# Shaping a minibinder against translation initiation factor IF-3

The starting design was a minibinder of 78 residues, with three helices lying against its target, bacterial translation initiation factor IF-3. All structures and changes in binding described here came from computation, and none was measured.

Target sequence: MVPEKRERINEQIRFPQIRVISDTGEQLGVMTPDEANSIARSRGLDLVEVAPEARPPVCKILDYGKMRYENSKRAKPKTQTEIKTITLRPKTGEHDLQTKLKNARKFIAKGSKVKFQVRLRGRERARPDMWAAQLADILKRLEDVAVVTQAPQPEGRVISAMVEPIKS

Starting binder sequence: GGDDDEGFDEEDAREALQLVLDTARENEDFFGENNLWAPYADILLQAPFIRNSDDLSEKDYDIAQDLMNEVYRILESQ

This is the structural model for those sequences.
């Protein structure tokens, strides 16, 4: 089994032209890797290939060591978001569904709103009414702790619904 | 009342982050056509670093949720 490839960085990036995004999000334009590496080096930063399949490939300038260190040391406190999203597939198995419903209950118990999204692909998009009905049935399993505030309905590429805690 | 820890595990956070990556990559043409390379780069940078980390938790699921909301917000804004 081949492990997932890691991002190319710095001189590992060899495509003739690349699109470069700065560490602050500014689009620096399309340039050669040599030009991009010169910019990154002058700022004491690294060049990281983040979208290798794009044409030209998309790269970002950032402090790679700091990013990996911060990722390894992720802050224990986090910003609690008001809305938690739980994503399902049309054919989510019962075991996986029970796990996701337990997560939903946990979020609801903490006072969060929960948005459910059924991700549709290909032929699944032909029957949004069927998947909306299935999501409605799933949401009945939460009626002891939550109120449906947005009924399942198509929203772009997903069927979406919202629930909120009964008493919050 | 149930147990707080019972229903959440590391796999759910990894799946949520993988879903973010899949969704963004499926829509790369949309990001490119609308010159949204900066947010695209941010998504494609953050999600795999977190997904590949050790000891994922509910906090990482929250991050995946934020990223997914951002992806859908962008896709629906054009």
């Amino acid at each position: 089994m081949v492990p997932e490839k890691r991002e190319r960085i710095n001189e590992q990036i060899r495509f003739p032209q690349i699109r470069v995004i700065s560490d602050t999000g500014e689009q620096l334009g399309v340039m050669t890797p040599d030009e991009a590496n010169s910019i990154a080096r002058s700022r004491g930063l690294d060049l990281v290939e983040v979208a290798p399949e794009a044409r030209p490939p998309v790269c970002k300038i950032l402090d790679y060591g700091k990013m990996r260190y911060e990722n390894s040391k992720r802050a224990k406190p986090k910003t609690q978001t008001e809305i938690k999203t739980i994503t399902l597939r049309p054919k989510t198995g019962e075991h996986d569904l029970q796990t996701k419903l337990k997560n939903a209950r946990k979020f609801i118990a903490k006072g969060s709103k929960v948005k459910f999204q059924v991700r549709l692909r290909g032929r699944e998009r032909a029957r949004p009414d069927m998947w909306a009905a299935q999501l409605a049935d799933i949401l009945k399993r939460l009626e002891d702790v939550a109120v449906v505030t947005q009924a399942p309905q198509p929203e772009g590429r997903v069927i979406s619904a919202m629930v909120e805690p009964i008493k919050s | 009342g149930g147990d707080d820890d019972e229903g959440f595990d590391e796999e759910d956070a990894r799946e949520a982050l993988q879903l973010v990556l899949d969704t963004a990559r499926e829509n790369e043409d949309f990001f490119g056509e609308n010159n949204l390379w900066a947010p695209y780069a941010d998504i494609l940078l953050q999600a795999p670093f977190i997904r590949n980390s050790d000891d994922l938790s509910e906090k990482d699921y929250d991050i995946a949720q934020d990223l997914m909301n951002e992806v859908y917000r962008i896709l629906e804004s054009q």

The binder's second helix supplied much of the hydrophobic contact: Trp37 rested on target Arg19, Gln27 and Val58, while binder Leu45 and Phe49 met target Met67. The first and third helices paired acidic side chains with target lysines and arginines, and binder Tyr61 lay against target Phe107. Each variant carried substitutions in the binder and was compared with the best design so far, the reference.

## Variant 1

Changing aspartate 5 to glutamate and glutamate 28 to glutamine made the modelled interaction stronger. Position 5, previously without a lasting partner, gained a backbone hydrogen bond to target Lys106. Position 28 shed its charge but stayed against target Ala54. Either substitution could have helped, and both entered the reference.

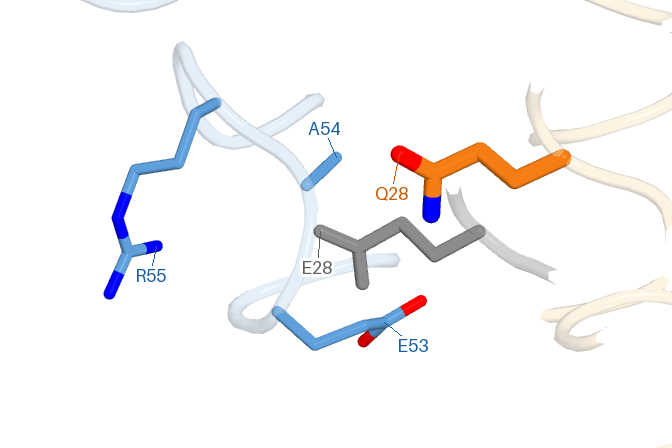
Glutamate 28 to glutamine, with the old side chain gray, the new one orange and target Glu53, Ala54 and Arg55 blue. These views use one predicted model apiece and draw its polar contacts as dashes; the description keeps to bonds found in a majority of the models.

## Variant 2

Next came aspartate 12 to valine, arginine 25 to lysine, leucine 44 to glutamate and asparagine 69 to aspartate. The modelled interaction became far weaker, and the binder could not be placed reliably. In the reference, Asp12 had paired with target Lys100, and binder Arg25 with target Glu53. Binder Leu44 had grazed that same glutamate, so an acid there may have been repelled, though no substitution was isolated.

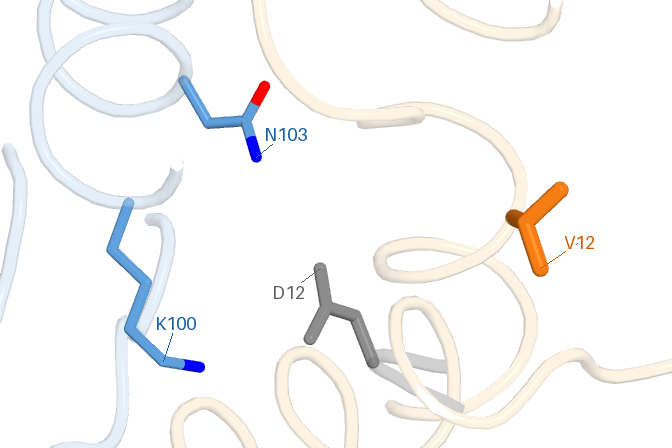
Aspartate 12 to valine, with target Lys100 and Asn103.

## Variant 3

With aspartate 9 to serine, leucine 19 to valine, asparagine 35 to aspartate and aspartate 55 to tyrosine, the modelled interaction was essentially unchanged. The shorter Val19 still touched target Thr87 but no longer reached target Arg119, and binder Asp35 preserved the backbone hydrogen bond to target Gln27. The reference stood.

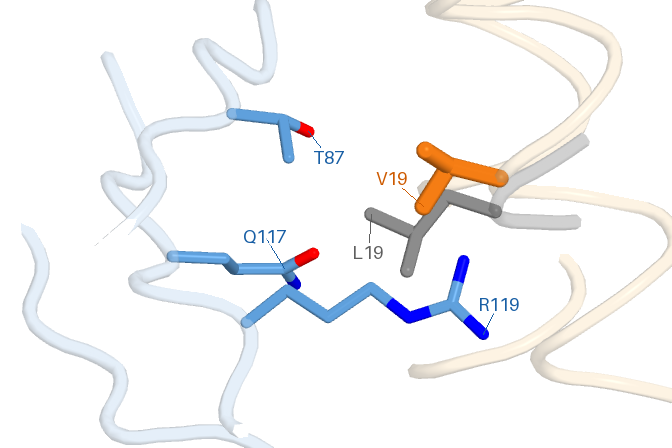
Leucine 19 to valine, near target Thr87, Gln117 and Arg119.

## Variant 4

Aspartate 3 to tyrosine, together with aspartate 55 to tyrosine, weakened the modelled interaction greatly. No dependable pose emerged, and the pair was dropped. Binder Asp3 had lacked a steady partner and Asp55 had only brushed target Arg74, so the contacts did not explain the loss.

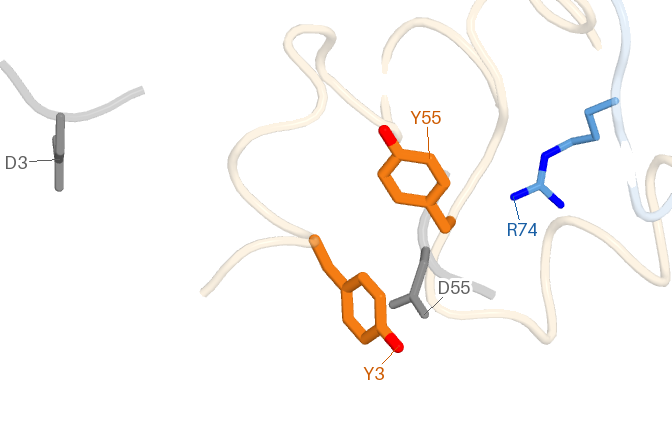
Aspartate 3 to tyrosine and aspartate 55 to tyrosine, with target Arg74.

## Variant 5

This variant changed asparagine 35 to serine and tryptophan 37 to tyrosine. Its modelled interaction was much weaker, its placement was uncertain, and it was set aside. Binder Asn35 had hydrogen-bonded to target Gln27, while Trp37 had spanned target Arg19, Gln27 and Val58. Tyrosine's smaller ring may have covered that patch poorly, although the serine could also have contributed.

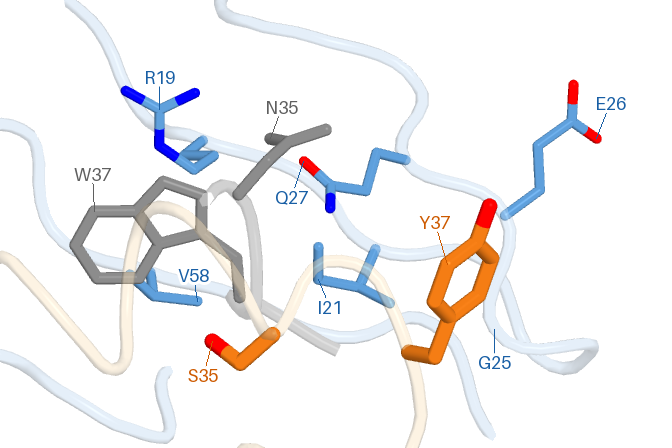
Tryptophan 37 to tyrosine and asparagine 35 to serine, with target Arg19, Gln27 and Val58.

## Variant 6

Tyrosine 40 to phenylalanine, leucine 44 to phenylalanine, leucine 45 to histidine and tyrosine 61 to asparagine gave a far weaker modelled interaction, with no trustworthy pose. Position 40 lost the hydroxyl that had bonded to target Glu53, and position 61 lost the ring that had met target Phe107. Polar histidine probably suited the surface of target Val50, Leu62 and Met67 less than leucine had. Any of these could have mattered, and none was kept.

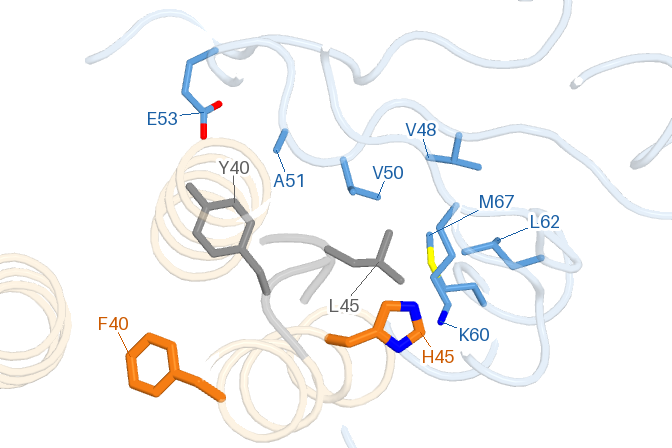
Leucine 45 to histidine and tyrosine 40 to phenylalanine, with target Val50, Glu53, Leu62 and Met67.

## Variant 7

The next substitutions were tryptophan 37 to glutamate, arginine 51 to methionine, isoleucine 63 to phenylalanine and glutamine 65 to methionine. The modelled interaction weakened sharply, leaving the pose in doubt and the reference unchanged. Glutamate offered little of tryptophan's broad packing surface, and methionine lacked the amide with which Gln65 had bonded to target Thr85. This second loss involving binder Trp37 suggested, without proving, that its ring mattered.

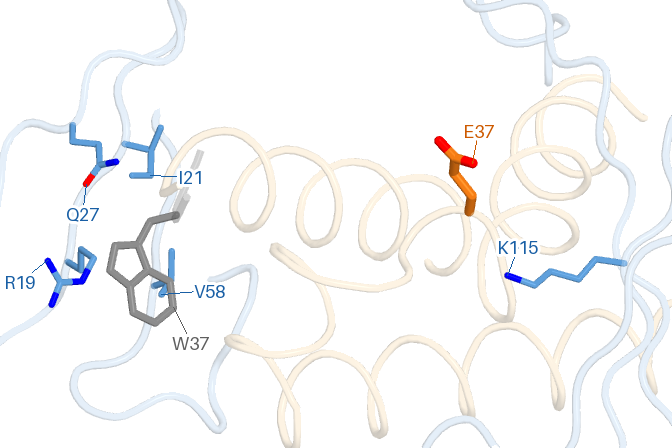
Tryptophan 37 to glutamate, with target Arg19, Ile21, Gln27 and Val58.

## Variant 8

Aspartate 3 to tyrosine, proline 48 to glutamine, serine 57 to threonine and lysine 59 to phenylalanine strengthened the modelled interaction. None of the old residues had held a steady contact. In a shifted pose, Gln48 hydrogen-bonded to the backbone of target Val50, something proline's side chain cannot do, and binder Phe59 settled on target Pro77. Binder Asp12 now paired with target Lys102 and Lys106. These contacts plausibly helped, and all four substitutions were carried forward.

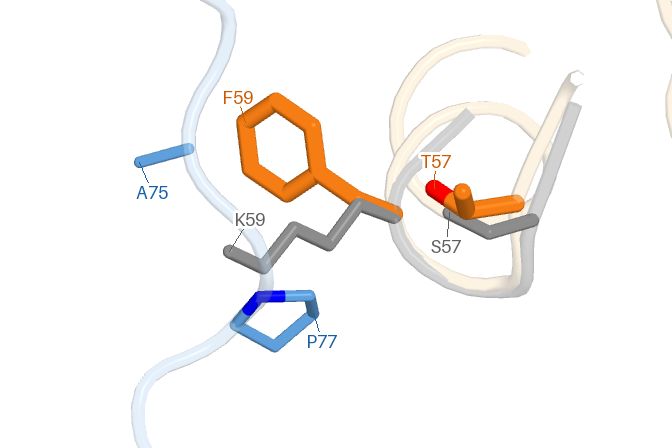
Lysine 59 to phenylalanine and serine 57 to threonine, near target Ala75 and Pro77.

## Variant 9

The combination of asparagine 34 to histidine and asparagine 35 to aspartate left the modelled interaction about where it was. Position 34 found no lasting partner, and Asp35 bonded to target Gln27 as the similarly shaped asparagine had. Neither substitution was adopted here.

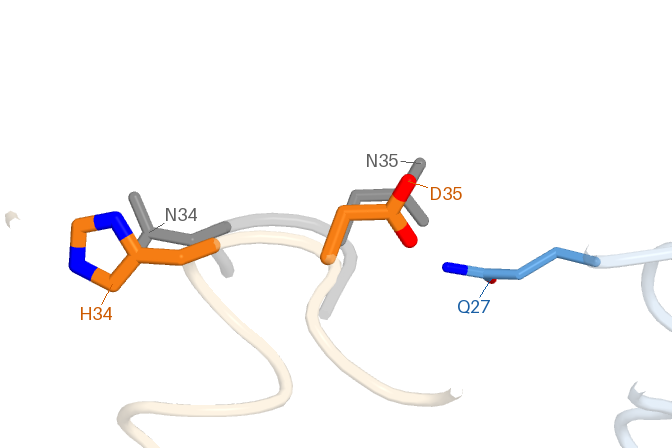
Asparagine 35 to aspartate and asparagine 34 to histidine, with target Gln27.

## Variant 10

After phenylalanine 8 to leucine, aspartate 12 to glutamate, alanine 41 to leucine and aspartate 60 to asparagine, the modelled interaction was far weaker. Leu41 did gain packing, against target Ile21, Val50, Val58 and Lys60. But the pose moved, position 8 left target Phe107, and positions 12 and 60 lost their salt bridges, the latter with target Arg74. Extra bulk at position 41 may have displaced the binder. The variant was discarded.

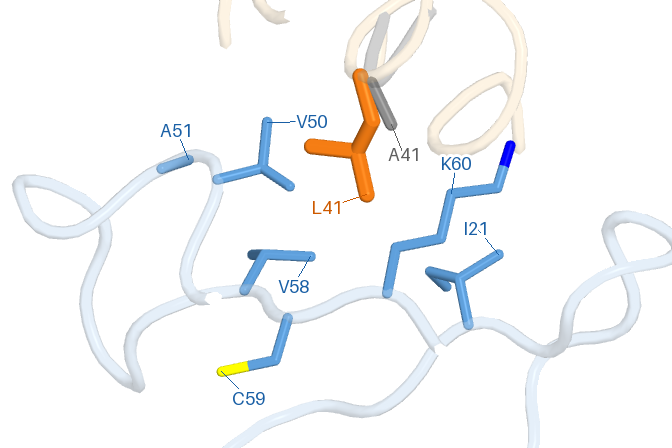
Alanine 41 to leucine, among target Ile21, Val50, Val58 and Lys60.

## Variant 11

Changing aspartate 12 to glutamine and tyrosine 40 to glutamine made the modelled interaction much weaker, with no reliable placement. Position 12 gave up the charge that had attracted target Lys102 and Lys106, and position 40 gave up the rigid ring that had presented a hydroxyl to target Glu53. The two effects could not be separated, and the reference remained.

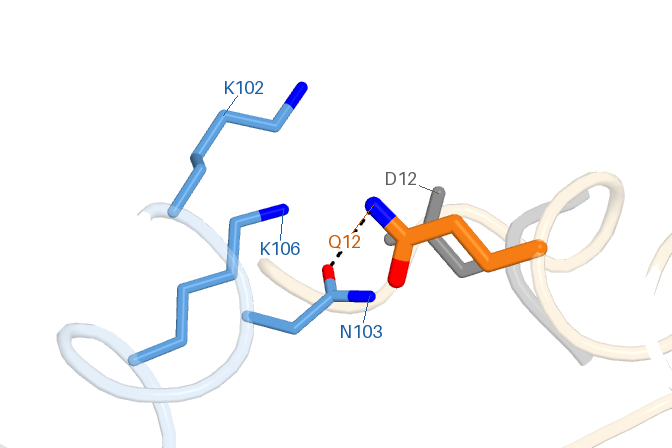
Aspartate 12 to glutamine, with target Lys102, Asn103 and Lys106.

## Variant 12

Aspartate 12 to arginine came with phenylalanine 49 to glutamate, and the modelled interaction held roughly level. In a shifted pose, Arg12 had no steady partner, so the aspartate's salt bridges were apparently dispensable in this setting. Binder Glu49 packed less widely than phenylalanine and sat near the like charge of target Glu7, but gained a backbone hydrogen bond to target Asn71. Gains and losses may have cancelled, and the variant was not kept.

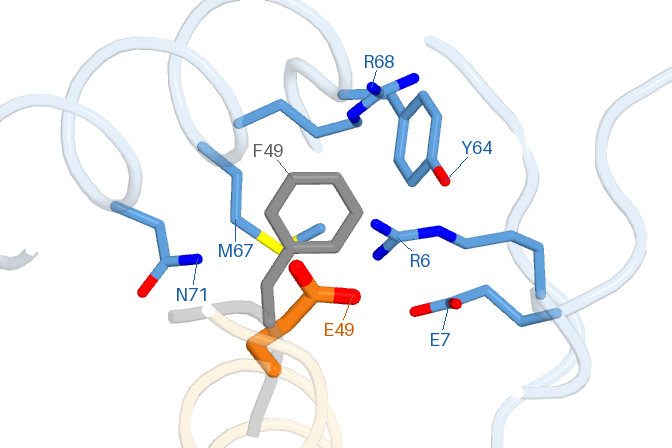
Phenylalanine 49 to glutamate, near target Glu7, Met67 and Asn71.

## Variant 13

This variant combined asparagine 35 to aspartate, phenylalanine 49 to leucine, aspartate 55 to tyrosine and valine 71 to isoleucine. The modelled interaction grew stronger. Binder Leu49 kept the packing on target Met67 and Asn71 and added a backbone hydrogen bond to the latter, while position 55 gained one to target Arg74. Binder Asp35 still held target Gln27, and binder Ile71 made no steady contact. The smaller residue at position 49 perhaps let the backbone seat better. This became the reference, now carrying both tyrosines of variant 4, whose effect evidently depended on the surrounding sequence.

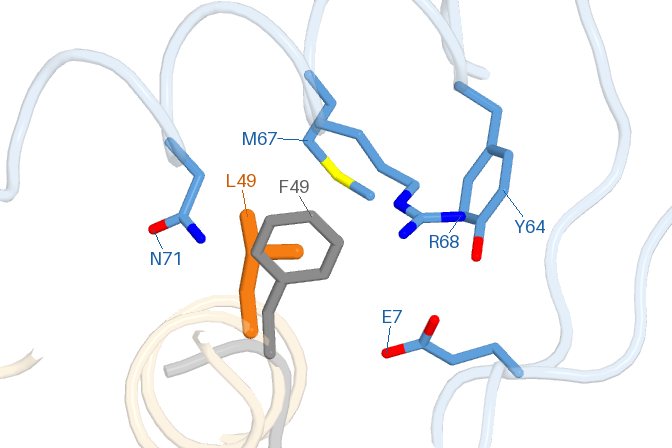
Phenylalanine 49 to leucine, near target Tyr64, Met67, Arg68 and Asn71.

## Variant 14

With glutamine 48 to arginine, leucine 49 to phenylalanine, aspartate 62 to glutamate and asparagine 69 to aspartate, the modelled interaction got weaker. Arg48 bonded to the backbone of target Glu49 and Val50, and binder Phe49 packed more broadly, but the pose shifted and the backbone bond to target Asn71 disappeared. Position 62 also lost its salt bridge to target Lys84, and position 69 its hydrogen bond to target Arg119. Nothing was carried forward.

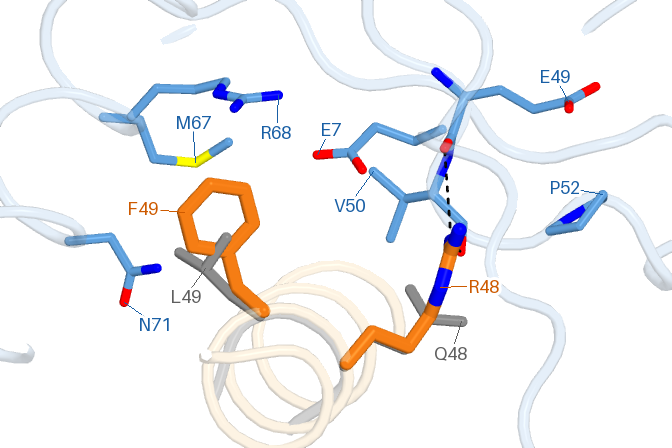
Leucine 49 to phenylalanine and glutamine 48 to arginine, with target Glu49, Val50, Met67 and Asn71.

## Variant 15

Aspartate 42 to tryptophan, isoleucine 50 to threonine, arginine 51 to tryptophan and glutamate 76 to methionine produced a far weaker modelled interaction. Position 42 lost its salt bridge to target Lys60. Binder Trp51 reached target Val2 and Pro3, and position 50 traded packing on target Arg74 for a hydrogen bond, but the shifted binder lost hydrogen bonds to target Val50 and Asn71. The new contacts seemingly could not compensate, and the reference stayed.

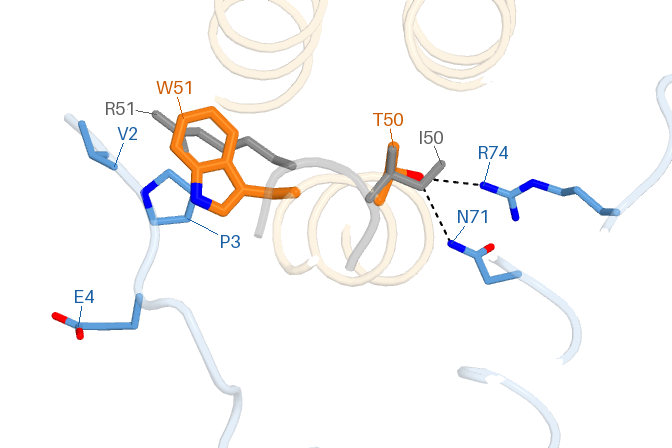
Arginine 51 to tryptophan and isoleucine 50 to threonine, with target Val2, Pro3 and Arg74.

## Variant 16

Then came aspartate 35 to asparagine, glutamine 48 to arginine, leucine 49 to phenylalanine and phenylalanine 59 to lysine. The modelled interaction weakened, and the variant was dropped. As in variant 14, the pose moved, position 49 lost its backbone bond to target Asn71, and binder Glu58 left target Phe107 and Lys110. The repetition pointed toward the shared binder pair, Arg48 and Phe49, without distinguishing between them.

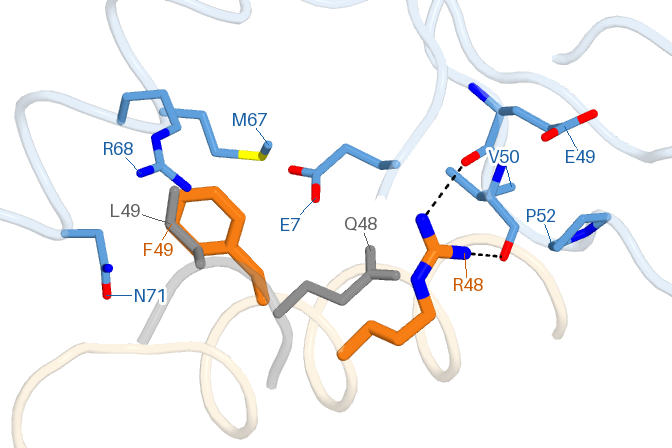
Leucine 49 to phenylalanine and glutamine 48 to arginine, near target Val50, Met67, Arg68 and Asn71.

## Variant 17

Aspartate 9 to serine and glutamine 46 to arginine made the modelled interaction stronger, and both were kept. Position 9 still only skimmed target Lys106, and position 46 still had no steady partner. Elsewhere, binder Asp62 gained packing on target Lys84, while binder Asn69 lost its bond to target Arg119. The contacts offered no clear explanation.

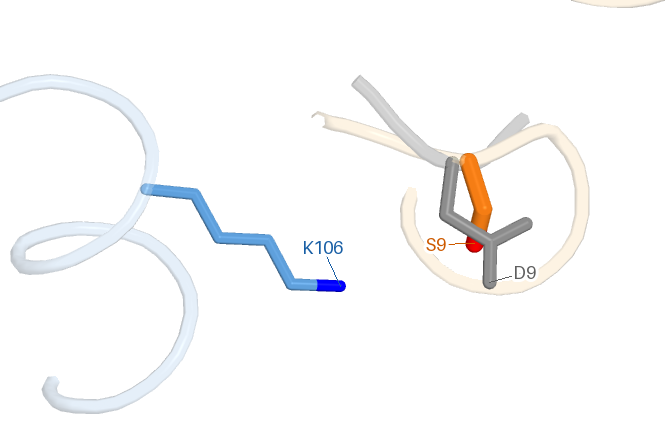
Aspartate 9 to serine, near target Lys106.

## What the predictions favored

Variant 17 was the best design overall, with a confidently predicted interface and a modelled interaction far stronger than at the start.

Final binder sequence: GGYDEEGFSEEDAREALQLVLDTARENQDFFGENDLWAPYADILLRAQLIRNSDYLTEFDYDIAQDLMNEIYRILESQ

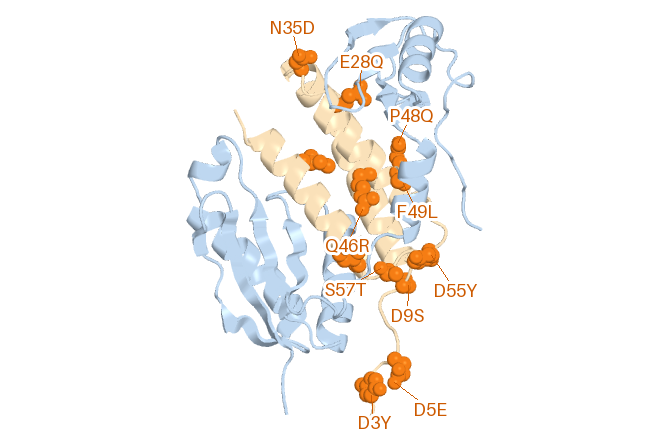
The whole final complex, with the target pale blue, the binder pale orange and side chains that differ from the start as orange spheres.

Along the binder's second helix, the predictions favored a broad ring at position 37 over target Arg19, Gln27 and Val58, a tyrosine at 40 reaching target Glu53, a small residue at 41, and leucines at 44, 45 and 49 along target Val50, Ala51 and Met67. Glutamine at binder position 48 supplied a hydrogen bond to the target backbone, while position 35 accepted asparagine or aspartate.

Around this core, the favored design placed aromatic rings at binder positions 8 and 61 against target Phe107, and at 59 against target Pro77. Acids at binder positions 42, 58, 60 and 62 met target Lys60, Lys110, Arg74 and Lys84, respectively. The case for an acid at position 12 was mixed.

Because substitutions always came in groups, these preferences remained inferences. On that footing, the predictions argued against replacing binder Trp37 or Tyr40, enlarging position 41, putting polar residues at 44 or 45, removing the acids at 42 or 60, and combining arginine at 48 with phenylalanine at 49.